The binder covers a mostly helical face of a tetratricopeptide repeat protein from a Candidatus Lokiarchaeota archaeon, a surface that mixes aromatic and aliphatic side chains with charged ones.

The target's sequence is MTNEIDSLKNILKQNNKDIDIWIKLGYAYIQNLEYIKAIGAYNEALKLNPEDAINWHNLGYVYYEIEAYDKAIIALNEAIKINPKLAISWRELSSIYNDIENFEKAIETSKKALEINDRDECIWTNLGSAYYNTKQYDKAITSLKKALEIVPNLKFTEKVLKLAENAKKAKFGSKF

The starting design, a 70-residue minibinder, is MRYIFDGKLSSGDARQRRRVVKLYHRLKEEYAKNPGNKKILAVIEKMHPVLSKTTNPDEFDELIELAKKL

Structure prediction before any mutation:
């Protein structure tokens, strides 16, 4: 809502050193799809406290949304350095590595995220997709089925599962 | 854990969402050039709630097809 953004900006006009208001402003900008402005707000918050894993994570998310992959990876690694148990930062890294086709790093980061939270269907899908793209079809099928066990009817997950099953069948022949 | 953004999408669905976000911003620019184009405005108003608060991956392909018809 633009009124919330305007209210937060008015507060910062009176006191631009309130890190909580910068954080709220950045989050509101993300919700309003204003990603460049969100980057600005999170940079101001990080100037005030560079040891905030949540702000590094949110900055990394916004860089990913604008496809600034190198900057997204840097920010997400800062978040993980500060808080290595932040599963959603590991998951966003795995998504980026899938998108840039570094599937080995997508597998590595997915596994790290799963060590922290093994009930996130998106991580299981990221892992299964990376296994599919490295032709590890049995591991892909297992991972994608786990995602569907947690949340059924995931369109993308079902598509990759079908692709992995068909590729496994073609590899060992279709007569069985 | 306040004010942490969690898009809660796998990479595949996240890619489709980003396509809709790009189309949304492009349509907003086009609408600014042609205020009163109700077809563009209707698509923008359909996209925003899907993108801003609740993500439904099943709607991304439909929104992409609507934008292509403009």
């Amino acid at each position: 809502m633009t009124n919330e953004i305007d209210s937060l900006k008015n507060i910062l006009k009176q006191n631009n050193k309130d890190i909580d208001i910068w954080i709220k402003l950045g989050y509101a900008y993300i919700q309003n799809l204003e990603y460049i402005k969100a980057i600005g707000a999170y940079n101001e918050a990080l100037k005030l406290n560079p040891e905030d894993a949540i702000n590094w994570h949110n900055l990394g998310y916004v860089y990913y949304e604008i496809e600034a992959y190198d900057k997204a990876i840097i920010a997400l690694n800062e978040a993980i350095k500060i808080n290595p148990k932040l599963a959603i930062s590991w998951r966003e890294l795995s998504s980026i590595y899938n998108d840039i086709e570094n599937f080995e790093k997508a597998i590595e980061t997915s596994k790290k995220a799963l060590e922290i939270n093994d009930r996130d269907e998106c991580i299981w899908t990221n892992l299964g997709s990376a296994y599919y793209n490295t032709k590890q079809y049995d591991k892909a099928i297992t991972s994608l089925k786990k995602a569907l066990e947690i949340v059924p009817n995931l369109k993308f997950t079902e598509k990759v599962l079908k692709l992995a099953e068909n590729a496994k069948k073609a590899k060992f022949g279709s007569k069985f | 854990m306040r004010y942490i953004f969690d898009g809660k999408l796998s990479s595949g669905d996240a890619r489709q969402r980003r396509r809709v976000v790009k189309l949304y911003h492009r349509l907003k620019e086009e609408y600014a050039k042609n205020p009163g184009n109700k077809k563009i405005l209707a698509v923008i108003e359909k996209m925003h709630p899907v993108l801003s608060k609740t993500t439904n991956p099943d709607e991304f392909d439909e929104l992409i097809e609507l934008a292509k018809k403009l």

All structures and outcomes here come from computation, not experiment. Each candidate carries mutations in the binder and is compared with the reference, the best design so far.

The first candidate combines p.Asp6Pro and p.Asp58Glu. Loop residue Asp6 rests on target Ile88 and forms a salt bridge with target Arg91, while Asp58, in the third helix, grazes target Lys155. Which way does predicted affinity move? Downward. Pro6 keeps only a backbone hydrogen bond to that arginine, and Glu58 finds no steady partner. Losing the charge pair is a plausible cause.

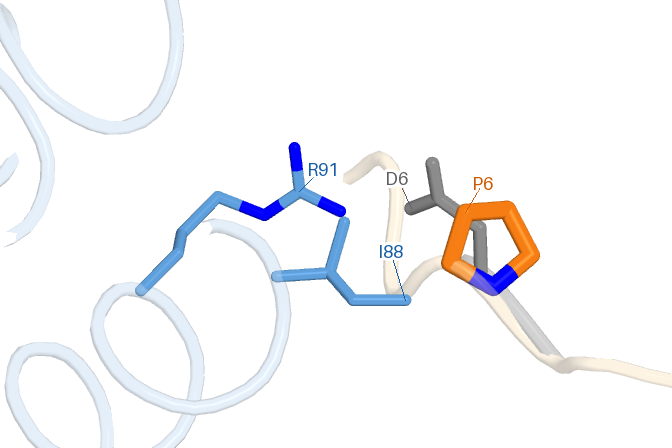
The site of p.Asp6Pro near target Ile88 and Arg91, with the old side chain gray, the new one orange and target residues blue. Throughout, dashed lines are the polar contacts of just the one model drawn; some don't hold up in repeat predictions, and the text doesn't count them.

Next come p.Ile4Leu and p.Phe5Trp, in the same loop. Ile4 lies against target Ile54, His57, Leu86 and Ile88, and Phe5 against target Tyr27, Ile30 and Tyr61. Should this candidate bind worse than the reference? No, it is predicted to bind better, and both mutations are carried forward. Leu4 keeps the same partners. Trp5 additionally reaches target Gln31 and hydrogen-bonds to target Tyr61, which binder Arg17 releases. The larger ring, with its hydrogen-bond donor, probably suits this site, though leucine may contribute.

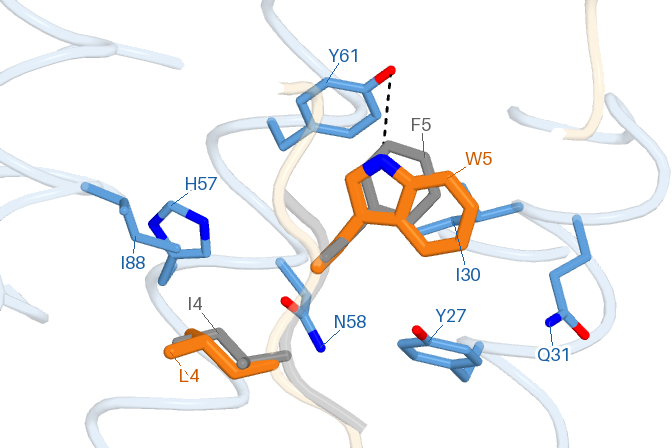
The mutations p.Phe5Trp and p.Ile4Leu among target Tyr27, Ile30, Gln31, His57, Tyr61 and Ile88.

Now take p.Trp5Met with p.Arg17Trp. Trp5 holds the site just described, and Arg17, in the first helix, hydrogen-bonds to target Tyr35 and pairs with target Glu65. Do these mutations damage predicted binding? They do, severely. The model cannot place the binder reliably, so there are no new contacts to interpret. Removing an aromatic anchor and a salt bridge together may be too much.

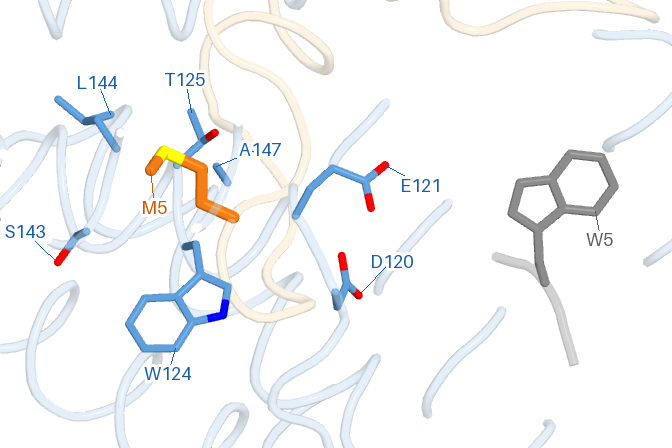
The p.Trp5Met variant laid onto the earlier design's pose, with target Asp120, Glu121, Trp124 and Thr125.

At the binder's tip, Met1 touches target Ile54 and Leu86, while Gly12, in the first helix, skims target Phe156. Do p.Met1Leu and p.Gly12Asp bring a predicted gain in affinity? No, it is about unchanged, and the reference stays. Leu1 retains only the isoleucine, while Asp12 settles against the phenylalanine. These contacts may matter little, or may offset each other.

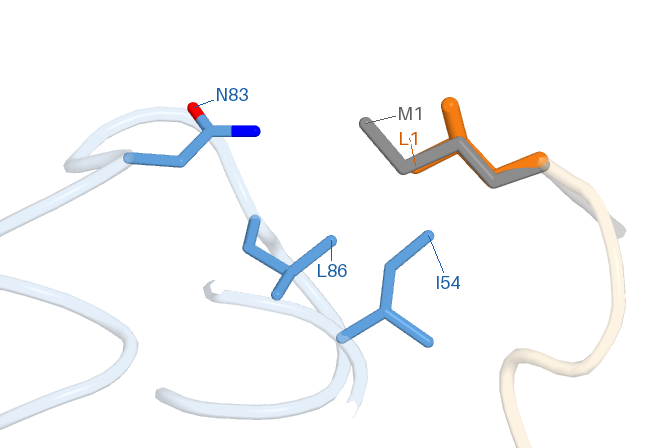
The site of p.Met1Leu beside target Ile54, Asn83 and Leu86.

Also in the first helix, Arg15 forms a salt bridge with target Asp99, and Tyr24 leans on target Leu33. Where do p.Arg15Met and p.Tyr24Arg send predicted affinity? Sharply downward. Met15 hardly reaches the aspartate. Arg24 still meets the leucine, but binder His25 loses its hold there, and binder His48 loses a hydrogen bond to target Asn32. Both regions probably suffer.

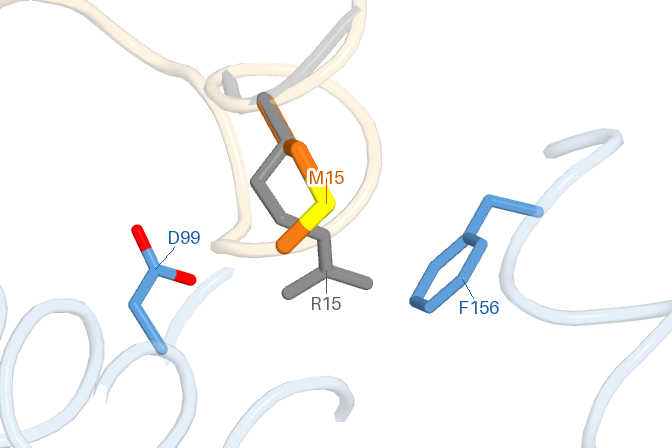
The site of p.Arg15Met with target Asp99 and Phe156.

Consider p.Tyr3Glu and p.Ser10His, both in the loop. Tyr3 spreads across target Ile23, Lys24 and Tyr27, and Ser10 sits against target Cys122 and Thr125. Is this candidate expected to bind worse? Yes, far worse. Glu3 keeps its backbone hydrogen bond to target Asn58, but of the three packing partners only Tyr27 remains. His10 adds target Phe156. A carboxylate is probably a poor substitute for a broad ring here.

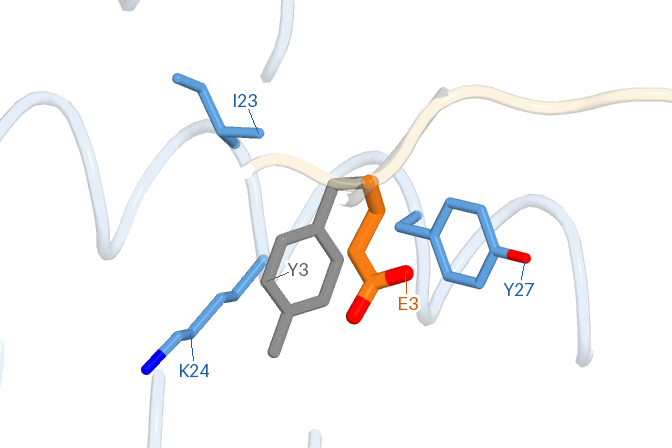
The site of p.Tyr3Glu against target Ile23, Lys24 and Tyr27.

Another candidate joins p.Lys22Gly to p.Asp58Glu. Lys22, in the first helix, pairs with target Glu67, and Asp58 brushes target Lys155. Does predicted binding suffer? It does, greatly. The salt bridge disappears, Glu58 again lacks a stable contact, and binder Ser10 and Ser11 lose their packing. Besides removing a charge, glycine may loosen the helix.

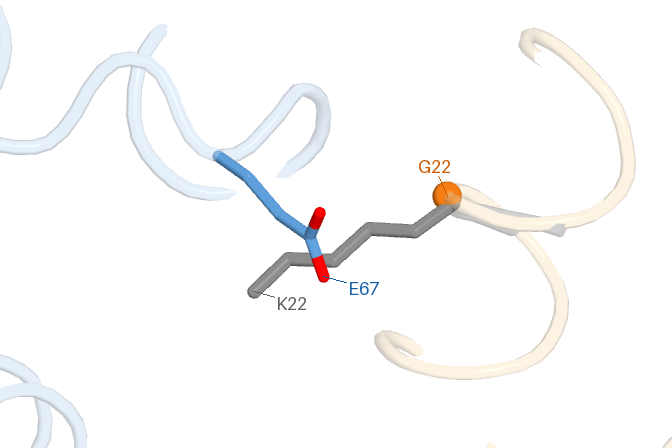
The site of p.Lys22Gly near target Glu67, with the old binder laid onto the new pose.

Back in the loop, Leu4 nestles among target Ile54, His57, Leu86 and Ile88, whereas Leu9 only skims target Ser95 and Cys122. Do p.Leu4Lys and p.Leu9Ile raise modelled affinity? No, they reduce it drastically. Lys4 retains just the two isoleucines, and Ile9 remains marginal. Although binder Lys8 gains a salt bridge with target Glu121, a charge in the largely nonpolar site at position 4 probably costs more.

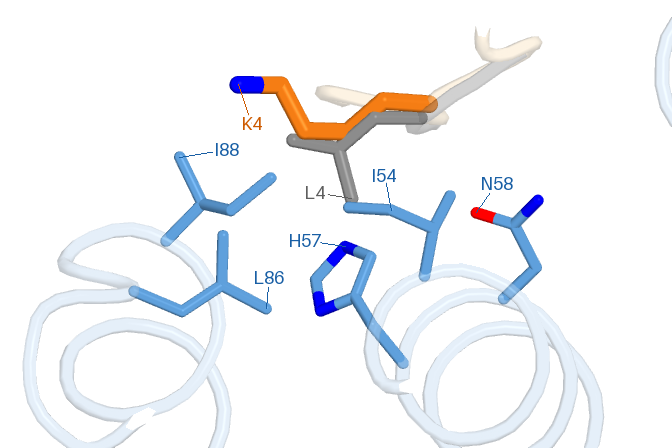
The site of p.Leu4Lys among target Ile54, His57, Asn58, Leu86 and Ile88.

Suppose p.Ser10His comes with p.Met1Phe. Ser10 contacts target Cys122 and Thr125, and Met1 contacts target Ile54 and Leu86. In which direction does computed affinity shift? Downward. All those contacts survive and His10 again reaches target Phe156, so the contacts don't explain the decline. The steeper fall when His10 accompanied Glu3 does suggest that Tyr3 matters.

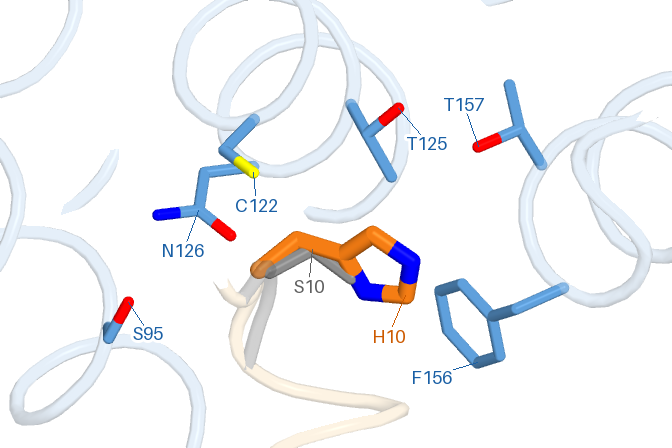
The site of p.Ser10His with target Ser95, Cys122, Thr125, Asn126 and Phe156.

The following pair is p.Arg15Tyr and p.Leu51Phe. Arg15 pairs with target Asp99, and Leu51, in the second helix, rests on target Leu33. Should we predict weaker binding than the reference? Yes, weaker. Phe51 stays on the leucine, but Tyr15 has no lasting contact, and binder His48 releases target Asn32. As with methionine, a neutral side chain at position 15 cannot form the salt bridge, a likely cost.

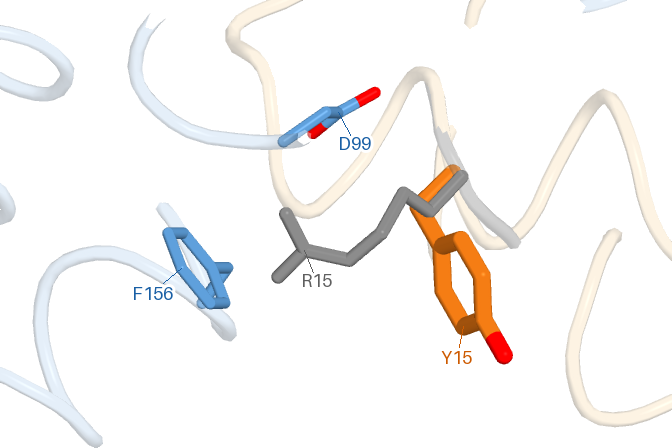
The site of p.Arg15Tyr with target Asp99 and Phe156.

Loop residue Lys8 lies at the fringe of target Arg91 and Cys122, while Arg17 engages target Tyr35 and Glu65. Do p.Lys8Leu and p.Arg17Glu harm modelled binding? They do, badly. No trustworthy arrangement of the complex emerges. Glu17 would face a glutamate, so repulsion is a reasonable guess, though the loss of Lys8 may also count.

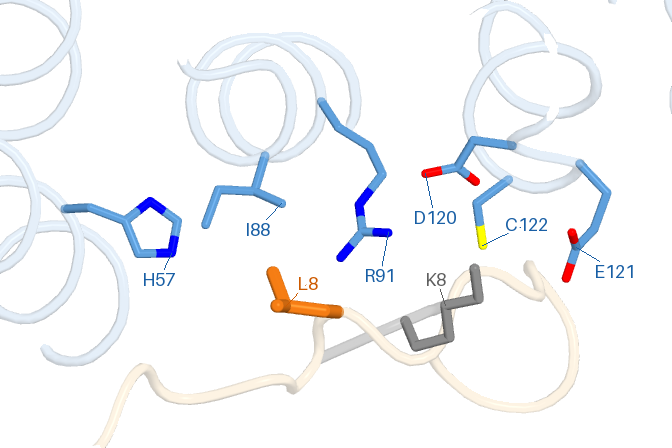
The site of p.Lys8Leu with target Ile88, Arg91, Asp120, Glu121 and Cys122.

Turn to p.Trp5Tyr and p.Asp13Leu. Trp5 contacts target Tyr27, Ile30, Gln31 and Tyr61, and Asp13, in the first helix, grazes target Phe156. Is a gain in affinity predicted? No, a loss. Leu13 now rests on the phenylalanine, but Tyr5 gives up target Gln31 and the hydrogen bond to target Tyr61. Phe5 lacked these too, which supports tryptophan as the better fit.

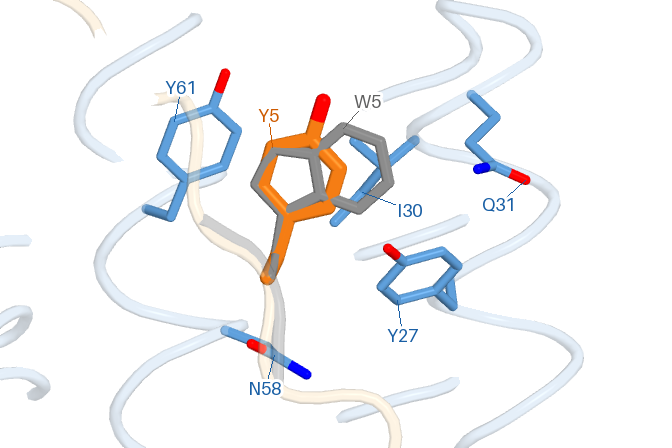
The site of p.Trp5Tyr among target Tyr27, Ile30, Gln31, Asn58 and Tyr61.

Arg17 bridges target Tyr35 and Glu65, and Ser52, in the second helix, lightly touches target Gln31 and Leu33. How does predicted affinity respond to p.Arg17Leu with p.Ser52Leu? It falls steeply. Leu17 holds nothing consistently, Leu52 only skims the glutamine, and binder His48 lets go of target Asn32. Leucine can replace neither of arginine's polar bonds, which probably explains much of the drop.

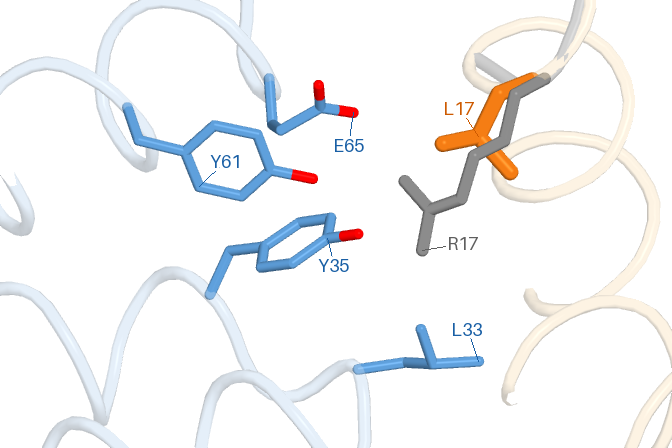
The site of p.Arg17Leu with target Leu33, Tyr35, Tyr61 and Glu65.

Here p.Leu4Ile accompanies p.Val21Asn. Leu4 occupies the site around target Ile54 and Ile88, and Val21, in the first helix, just reaches target Tyr35. Is this candidate predicted to trail the reference? Yes, it is. Ile4 keeps the same partners, and Asn21 packs against the tyrosine and hydrogen-bonds to it, so contacts offer no explanation. Leucine may fit better, or asparagine may weaken the helix.

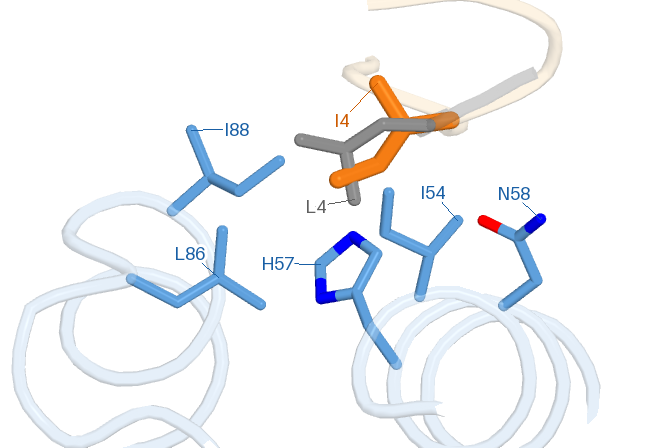
The site of p.Leu4Ile among target Ile54, His57, Asn58, Leu86 and Ile88.

Asp13 and Val21 make only glancing contact, with target Phe156 and Tyr35 respectively. Do p.Asp13Ile and p.Val21Leu impair computed binding? They do, heavily. Yet Ile13 packs against the phenylalanine, and Leu21 against both the tyrosine and target Leu33. The cause is unclear, but touching more of the target evidently guarantees nothing.

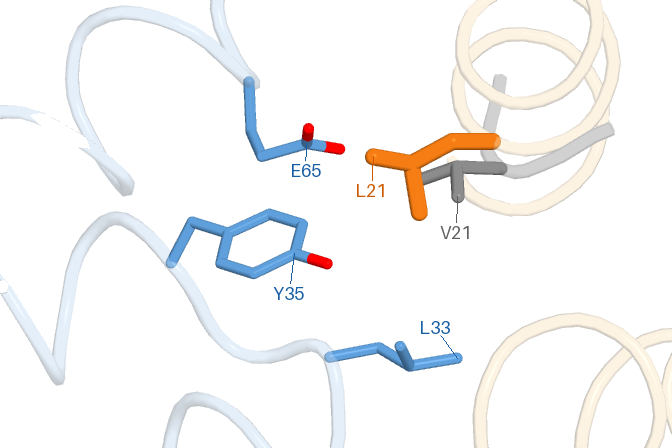
The site of p.Val21Leu with target Leu33, Tyr35 and Glu65.

Now consider p.Leu9Tyr with p.Ala14Arg. Leu9 skims target Ser95 and Cys122, and Ala14, in the first helix, scarcely reaches target Tyr64. Does this pair improve predicted affinity? Yes, and it becomes the reference. Arg14 lies along target Tyr61 and Tyr64 and forms salt bridges with target Glu65 and Glu92. Tyr9 stays peripheral, but binder Lys8 gains target Arg91 and Glu121, while a few packing contacts elsewhere lapse. Arginine's long stem and positive tip likely suit these rings and acids, though its effect is not isolated.

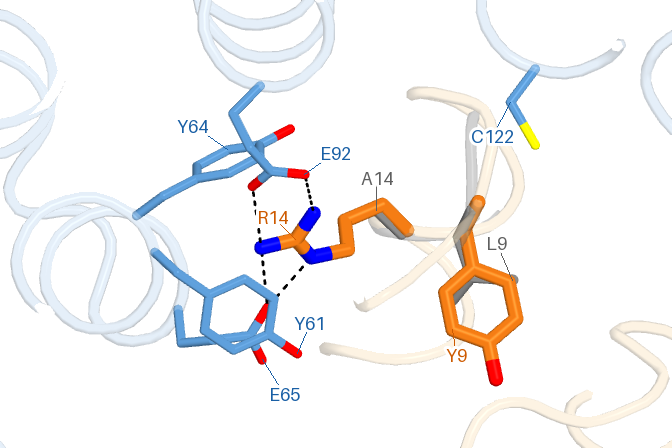
The mutations p.Ala14Arg and p.Leu9Tyr with target Tyr61, Tyr64, Glu65, Glu92 and Cys122.

On this reference, Asp6 still contacts target Ile88 and Arg91, and Arg17 still holds target Tyr35 and Glu65. Which way do p.Asp6Ala and p.Arg17His move predicted affinity? Far downward. Ala6 hardly meets its former partners, His17 keeps only a hydrogen bond to the glutamate, and binder Lys8 loses its recent gains. Binder Arg18 picks up a salt bridge with target Glu67, apparently too little to replace those lost.

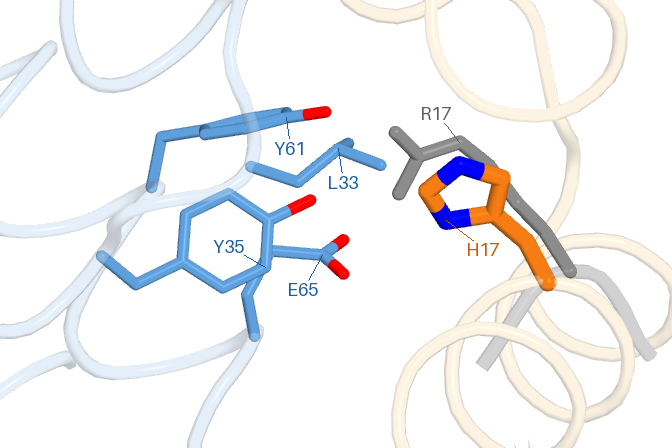
The site of p.Arg17His with target Leu33, Tyr35, Tyr61 and Glu65.

The best design overall carries p.Ile4Leu, p.Phe5Trp, p.Leu9Tyr and p.Ala14Arg. It is predicted to bind far better than the start, with a confidently modelled interface.

Its sequence is MRYLWDGKYSSGDRRQRRRVVKLYHRLKEEYAKNPGNKKILAVIEKMHPVLSKTTNPDEFDELIELAKKL

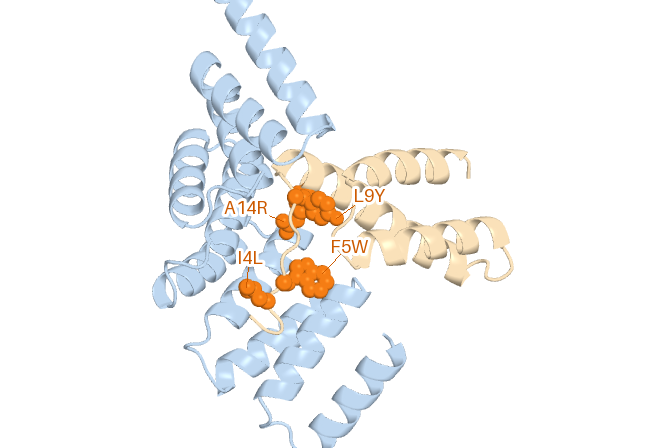
The whole final complex, with the target pale blue, the binder pale orange and side chains that differ from the start as orange spheres.

Although every mutation came paired with another, the predictions favor a consistent pattern. The binder's opening loop does best with Tyr3 across target Ile23, Lys24 and Tyr27, Leu4 between target Ile54 and Ile88, and Trp5 reaching target Gln31 and Tyr61. Its backbone hydrogen-bonds to target His57 and Asn58, and acidic Asp6 meets target Arg91.

Along the first helix, the predictions favor long, positive side chains: Arg14 for target Glu65 and Glu92, Arg15 and Arg18 for target Asp99, Arg17 for target Glu65 and Tyr35, and Lys22 for target Glu67. Binder Tyr24, His25 and Leu51 gather around target Leu33. The modelled results argue against charges at binder positions 3 and 4, smaller side chains at 5, giving up the salt bridges at 6, 15, 17 or 22, and adding bulk at 10, 13 or 21 merely to gain contact.